# Fitting a minibinder to the loops of a beta-lactamase

This site on a bacterial beta-lactamase consists mostly of loops, where aromatic and aliphatic side chains sit among charged groups and exposed backbone. A binder has to cover the greasy patches without stripping water from polar groups that it cannot pair with.

The target sequence: MRFNKSIFLLLFLLTMAHSGFSQEPGLKIEKLTKDFYIYTTYVAYSGVKTSANALYMLSKDGVILFDTPWDPDQYQPLLDSIRNRHHQEVIAVYATHSHEDRAGGFGFFNKNGIPTYATAATNAILKADHKPEATHLIEPDKTIHIGGKQFVIKYFGEGHTADNVVVWFPKEKILDGGCLIKSSEAKNLGYVGEANVKEWPKTIRKIQQTFKKINWVIPGHDGWKQQGHLENTLKLLTQ

The starting minibinder, 69 residues long: DKEWEEIEKELKSVDLKDKKKFHEIAKKFTEYNLKNPPNLDHVEKFRKKYQKYKKENPDDPELRSFGIF

Structure prediction before any mutation:
Amino acid sequence: MRFNKSIFLLLFLLTMAHSGFSQEPGLKIEKLTKDFYIYTTYVAYSGVKTSANALYMLSKDGVILFDTPWDPDQYQPLLDSIRNRHHQEVIAVYATHSHEDRAGGFGFFNKNGIPTYATAATNAILKADHKPEATHLIEPDKTIHIGGKQFVIKYFGEGHTADNVVVWFPKEKILDGGCLIKSSEAKNLGYVGEANVKEWPKTIRKIQQTFKKINWVIPGHDGWKQQGHLENTLKLLTQ
Amino acid sequence: DKEWEEIEKELKSVDLKDKKKFHEIAKKFTEYNLKNPPNLDHVEKFRKKYQKYKKENPDDPELRSFGIF
Repeated sequence: MRFNKSIFLLLFLLTMAHSGFSQEPGLKIEKLTKDFYIYTTYVAYSGVKTSANALYMLSKDGVILFDTPWDPDQYQPLLDSIRNRHHQEVIAVYATHSHEDRAGGFGFFNKNGIPTYATAATNAILKADHKPEATHLIEPDKTIHIGGKQFVIKYFGEGHTADNVVVWFPKEKILDGGCLIKSSEAKNLGYVGEANVKEWPKTIRKIQQTFKKINWVIPGHDGWKQQGHLENTLKLLTQ
Repeated sequence: DKEWEEIEKELKSVDLKDKKKFHEIAKKFTEYNLKNPPNLDHVEKFRKKYQKYKKENPDDPELRSFGIF
């Protein structure tokens, strides 16, 4: 009697489910709150496995993706997972700055006919670096309305990069910080080759003054479920 | 700090037209910065040199490879 590959695949999947997390996942998706999900990808950076967090939002008209996967091998698996979980398509991608873990996927999303969005400053950097640009421009501080949801992309100043923006969801009180905001778990600032460390603390203080009540702050890397991300970012910058 | 002193010495002496050497220094600084609490003086010294390198080598495809972030 010949064993079927489908039976082997089913047994493998059940083993993976029971063992839980003995394997390093390439893509992890976790519910944040109603209609909001965190997706995390991983890259070995200088021999250290490093995570990158990003956000997607369900809407009446489809899924809005905030930033692109850090790992290019996860572009298509992310789309497939969103379709399988939610029976919806990604209809727009918004990047928070020009780095590979934020805008690196623009070439892929453009080729797939998915509208991509970035500020003029971010696109100017991408163009200067000979990288695929967003097909649409964002004006900061204007409320965006999609599928019964709303959010605003805000520029508070230089920090991790000159172009770094954040995403504010006023109804849900979610602040998607991107790489501007370090996790409360972070012990260092990470990549700082394009950072403005003199302005960065001022940028964080402006955010704290603007948003008095935040239910969730999402850092660009490391653990996101804790509180204190804004405070730890400031601590690392003002030692 | 012996490790930083070596990095700083290399930063001071590097020919910014030597892309290979600058990439090696950038990697060393990145690894150092990942292992240690932040030192803003070190960050500022590296940043200033990096900005000069980038200005002189605006078409270097490897610049973004260091900052996979």

All structures and outcomes here are computed predictions, and no binding has been measured. Each candidate is built on the best design so far, called the template, and compared with it.

## 1. T30F

T30F performs about the same as the template in silico and is not kept. Thr30, in binder helix 2, rests against target Tyr45. A phenylalanine could in principle stack with that ring, but the variant cannot be placed reliably enough to tell.

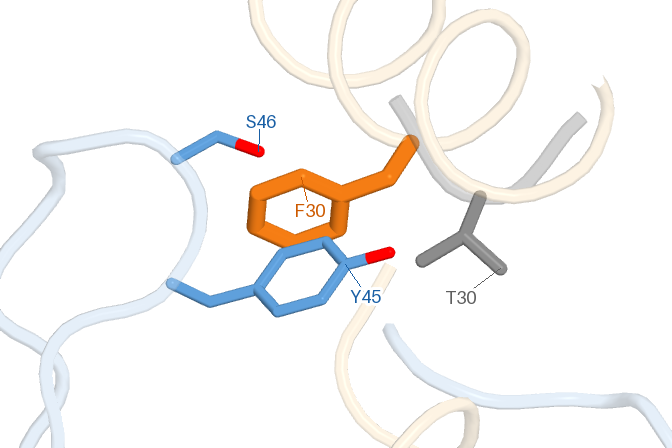
T30F near target Tyr45 and Ser46, with the old side chain gray, the new one orange and target residues blue. In every panel, a dashed line is a polar contact in that particular model; a bond that most other predictions lack is treated as absent in the text.

## 2. R47Y/K54T

R47Y/K54T roughly ties with the template, which stays. In binder helix 3, Arg47 hydrogen bonds to the backbone of target Ala195, and Lys54 forms a salt bridge with target Glu194. Removing both charges has no evident net cost, though the uncertain model cannot show what compensates.

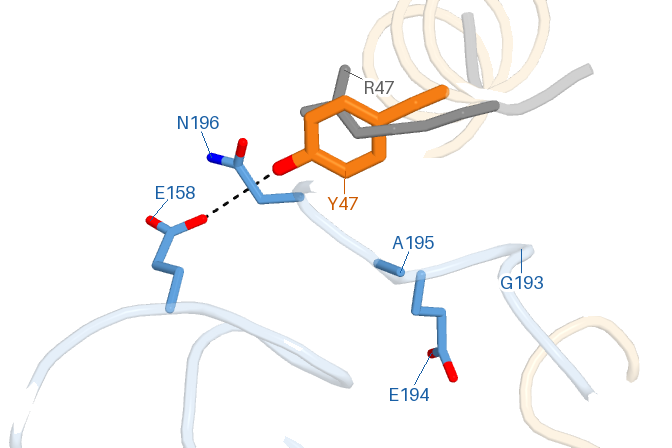
R47Y beside target Glu194, Ala195 and Asn196.

## 3. N36E/V43Y

With N36E/V43Y, the design underperforms in silico and is dropped. Binder loop residue Asn36 only grazes target Lys187 and Asn188, while Val43 in helix 3 sits against target Val192 and Val197. Tyrosine may be too bulky there, but there is no dependable structure, and either change could be responsible.

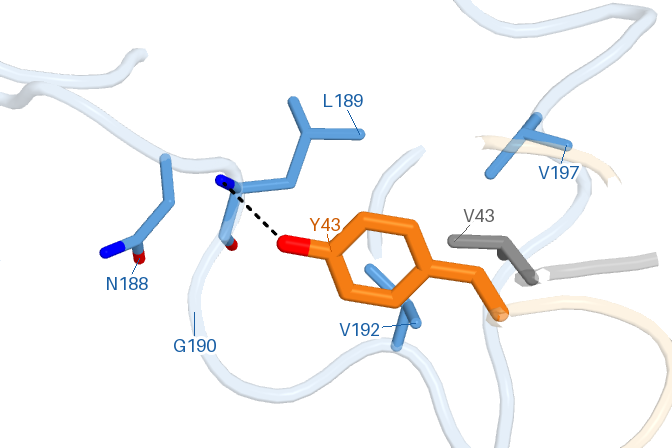
V43Y with target Leu189, Val192 and Val197.

## 4. L34S/R47Y

L34S/R47Y underperforms the template and is set aside. Leu34, in binder helix 2, touches target Tyr45 and hydrogen bonds through its backbone to target Asn188. Serine offers much less nonpolar surface, and Tyr47 may not replace the arginine's bond to target Ala195. Both explanations are tentative because the new arrangement is unresolved.

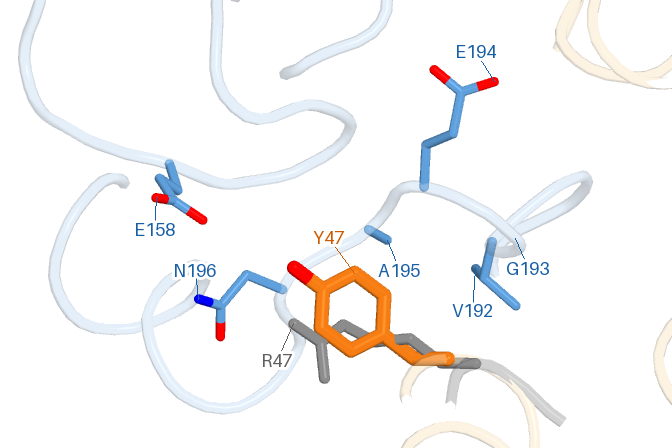
R47Y along the target segment from Val192 to Asn196.

## 5. I68N

I68N outperforms the template in silico and takes its place. In the binder's terminal loop, Ile68 only brushes target Trp70, Glu100 and Asp101, whereas Asn68 settles against target His99 and Tyr191. A less greasy side chain plausibly suits these partly polar surroundings. The gain comes despite binder Asn33 losing its hydrogen bond to the backbone of target Gly190.

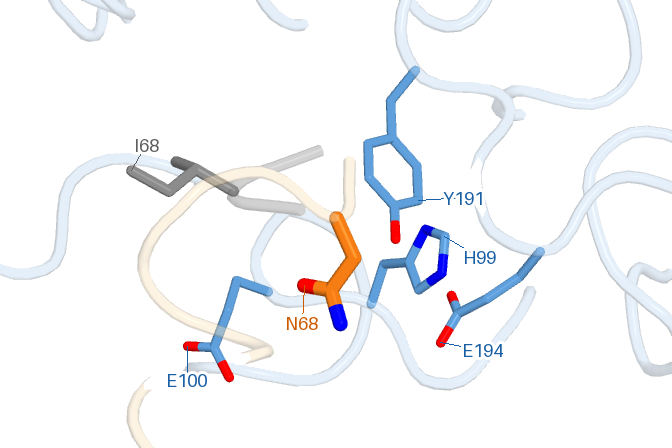
I68N near target His99 and Tyr191, with the old binder laid onto the new pose.

## 6. F46R

F46R underperforms by a wide margin and is discarded. Phe46, in binder helix 3, lies against target Gly193, where the absence of a side chain lets a ring approach the backbone. A flexible, charged arginine probably covers that surface poorly, although its position is uncertain.

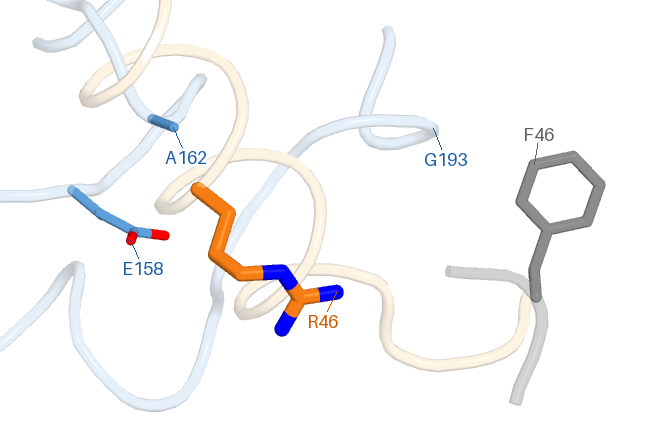
F46R near target Glu158 and Gly193, with the variant laid onto the earlier design's pose.

## 7. N68A

The N68A candidate underperforms in silico, so Asn68 stays. Alanine has no amide and less reach toward target His99 and Tyr191, which may loosen the binder's terminal loop in this template. No trustworthy structure is available to check that.

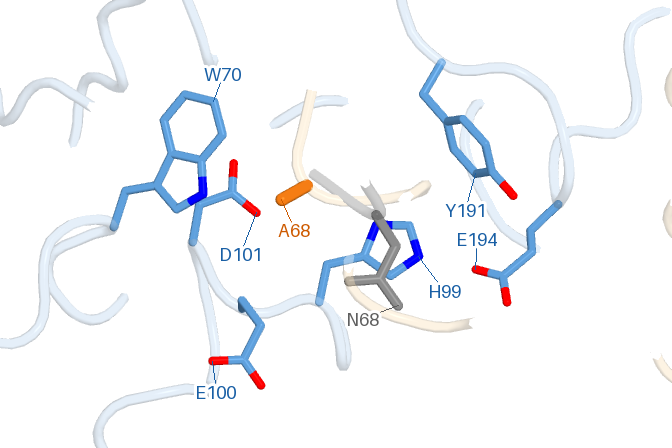
N68A among target His99, Glu100 and Tyr191.

## 8. E44I

E44I heavily underperforms the template and goes no further. Glu44, in binder helix 3, contacts target Val197, which might seem a good partner for isoleucine. Target Lys198 is next door, however, so losing the negative charge may matter. That remains an inference, since the variant has no reliable placement.

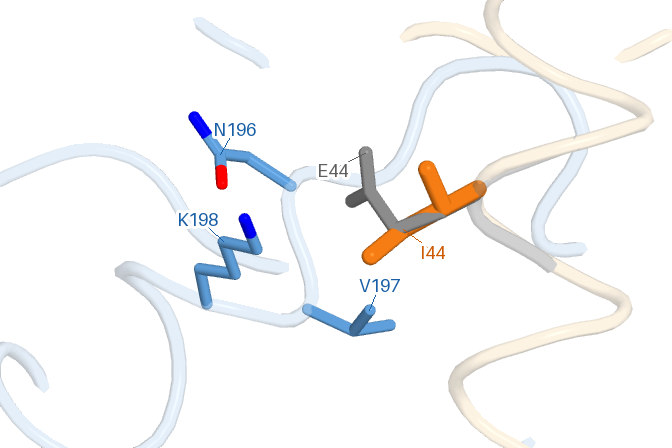
E44I near target Val197 and Lys198, with the variant overlaid on the earlier design's pose.

## 9. L40I/N68I

Together, L40I/N68I underperform, and neither is kept. In binder helix 3, Leu40 bridges target Val197 and Leu237, while Ile40 reaches only Leu237. Binder residue 68 trades target His99 and Tyr191 for Glu100, and neighboring Phe69 loses its backbone hydrogen bond to target His160. New contacts from binder Pro38 and Phe66 apparently do not compensate. Reversing candidate 5 is a likely cost, but L40I may contribute.

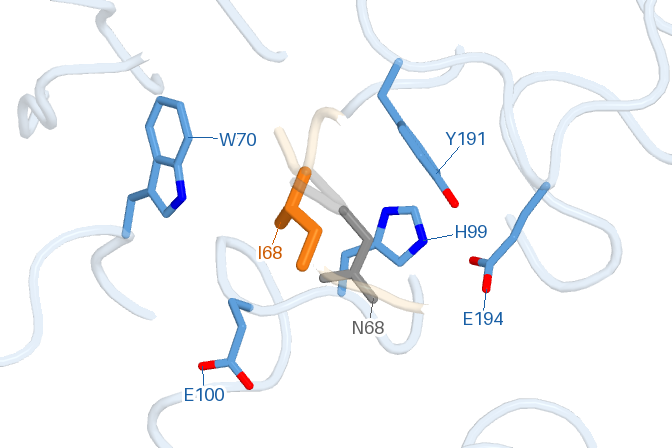
N68I with target His99, Glu100 and Tyr191.

## 10. R47F/N68A

R47F/N68A far outperforms the template in silico, and both changes carry forward. Binder Arg47 touches only target Asn196 in the outgoing template, whereas Phe47 spreads across Glu194, Ala195 and Asn196. Binder Ala68 retains the contacts with target His99 and Tyr191.

Elsewhere, binder Glu44 leaves target Val197 for a salt bridge with Lys198. Binder Thr30 and Pro38 pick up target Tyr191 and Asn188, respectively, while binder Tyr50 loses a hydrogen bond to target Glu194. Since N68A alone underperforms on the same template, the gain points to Phe47, perhaps because its flat ring seats helix 3 better along the loop.

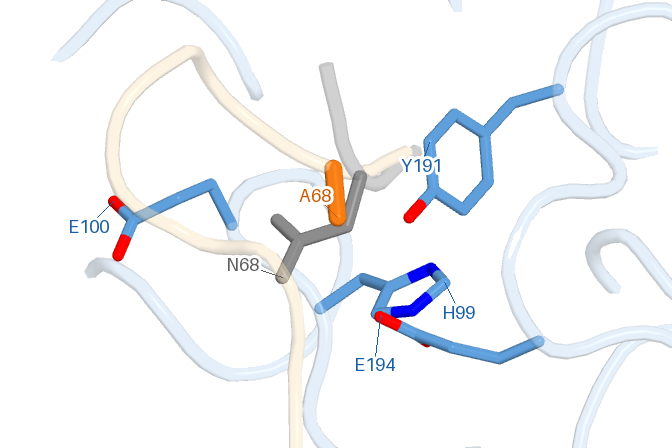
N68A beside target His99, Tyr191 and Glu194.

## 11. T30F

On this template, T30F underperforms severely and is rejected. Binder Thr30 now touches both Tyr45 and Tyr191 of the target, which may leave no room for a ring, though the variant's geometry is uncertain. The same change is neutral in candidate 1, so tolerance depends on the rest of the design.

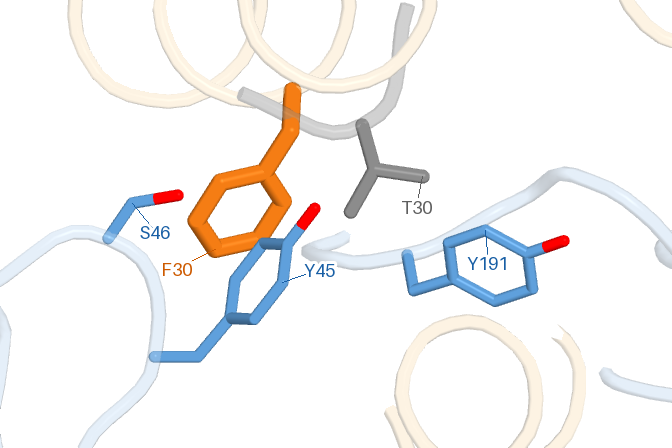
T30F with target Tyr45, Ser46 and Tyr191.

## 12. P58Y/L63M

P58Y/L63M greatly underperforms in silico, leaving the template unchanged. Binder loop position 58 hardly reaches target Ala128 with either residue. Binder Leu63 contacts target Gly193 and hydrogen bonds through its backbone to Glu194, while Met63 merely skims target Asp129. Those lost contacts could explain the drop, as could losing proline's stiffening of the loop.

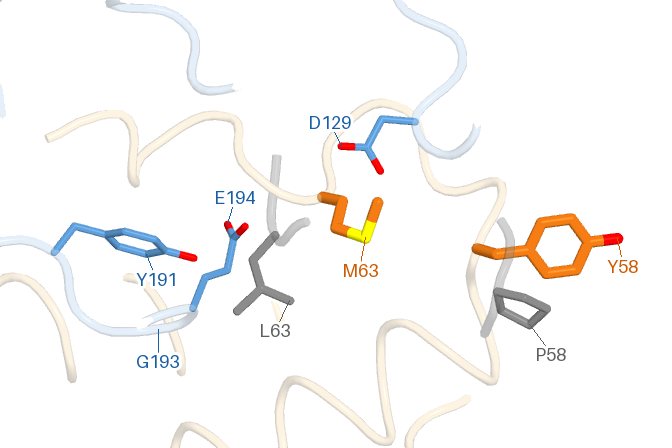
L63M and P58Y with target Asp129, Gly193 and Glu194.

## 13. F47H/F69S

The F47H/F69S pair underperforms by a large margin and is not retained. Binder His47 keeps target Asn196 and hydrogen bonds to the Ala195 backbone, but no longer covers Glu194. At the binder's tip, Ser69 makes backbone hydrogen bonds to target His160 and His221, yet gives up the ring's packing against Tyr45, Trp70, Tyr191 and His221.

Binder Thr30 also loses target Tyr191, and Glu31 loses target Ser46, while Tyr50 gains target Gly193. The added hydrogen bonds seem a poor exchange for phenyl packing, though the two changes cannot be separated.

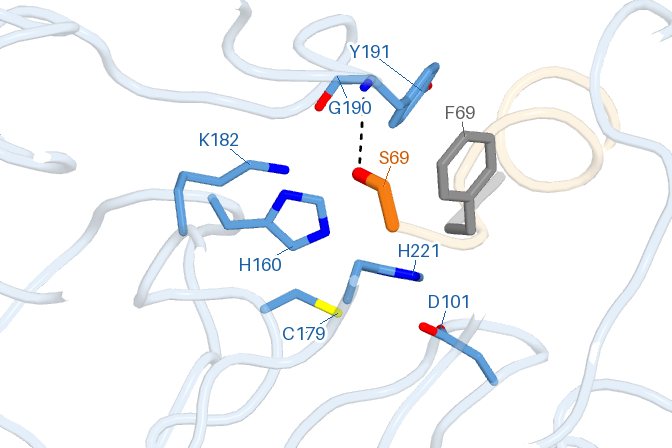
F69S among target His160, Tyr191 and His221.

## 14. V43I

V43I outperforms in silico and becomes the template. Binder Ile43 touches the same target residues as valine, Val192 and Val197, and its extra carbon may fill the space more snugly. Farther away, binder Glu62 gains a salt bridge with target Lys131, while binder Glu31, Pro38 and Arg64 lose some packing, so the contacts give no single explanation.

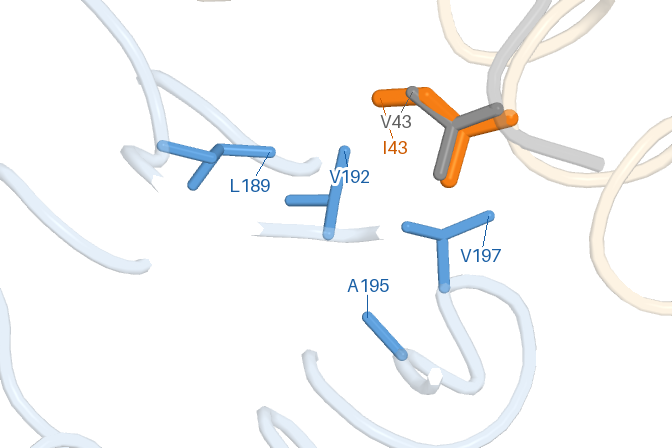
V43I beside target Val192 and Val197.

## 15. E44D/L63F

With E44D/L63F, the design outperforms the template, and both changes are kept. Binder Asp44 retains the negative charge and still touches target Lys198, but the shorter side chain loses the salt bridge. Binder Phe63 lies against target Glu194 in place of the earlier backbone hydrogen bond.

The surrounding binder loop also changes partners. Asp59 and Arg64 gain hydrogen bonds to target His130 and Ser98, respectively, Pro61 moves from target Ile125 and Ala128 to His130, and Asp60 no longer sits close to target Asp129. Relief of that charge repulsion may help, but neither change can be credited alone.

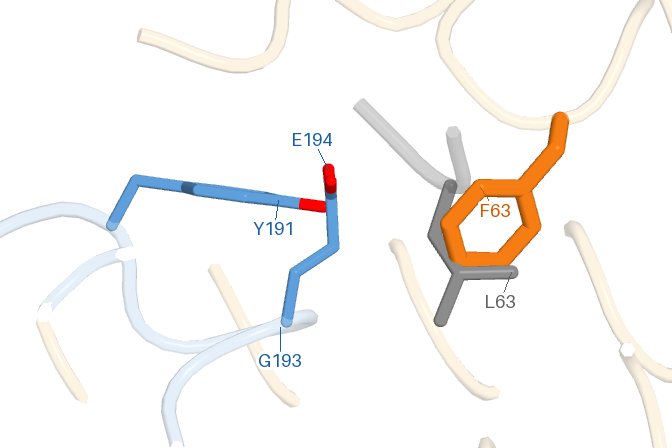
L63F near target Tyr191, Gly193 and Glu194.

## What this target asks of a binder

Candidate 15 is the best design overall. It carries V43I/E44D/R47F/L63F/I68A relative to the start, far outperforms it in silico, and has a confidently predicted interface.

Its sequence: DKEWEEIEKELKSVDLKDKKKFHEIAKKFTEYNLKNPPNLDHIDKFFKKYQKYKKENPDDPEFRSFGAF

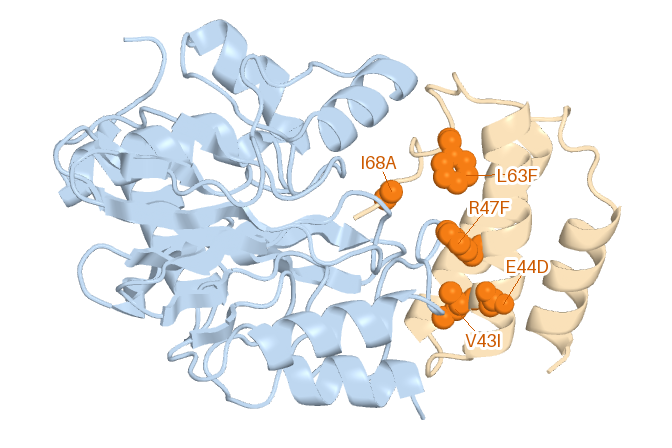
The final complex, with the target pale blue, the binder pale orange and side chains that differ from the start as orange spheres.

The predictions favor a largely nonpolar helix face along the target loop from Val192 to Val197. Aliphatic side chains suit binder positions 40 and 43, while phenylalanines at 46 and 47 cover target Gly193 through Asn196. An acidic residue at binder position 44 suits target Lys198, even without a salt bridge. In helix 2, compact Thr30 and nonpolar Leu34 meet target Tyr45.

In the binder's terminal loop, the favored arrangement puts Phe69 among the target's aromatic residues, Phe63 against target Glu194, and Arg64 between target Asp129 and Glu194. Binder position 68 does best with a modest side chain against target His99 and Tyr191: asparagine, or alanine when Phe47 is present.

The clearest things to avoid, by these predictions, are arginine at binder position 46, isoleucine at 44, and a bulky ring at 30 once it contacts both target tyrosines. Paired changes also argue, less directly, against tyrosine at 43 or 58, histidine at 47, methionine at 63, and serine at 34 or 69.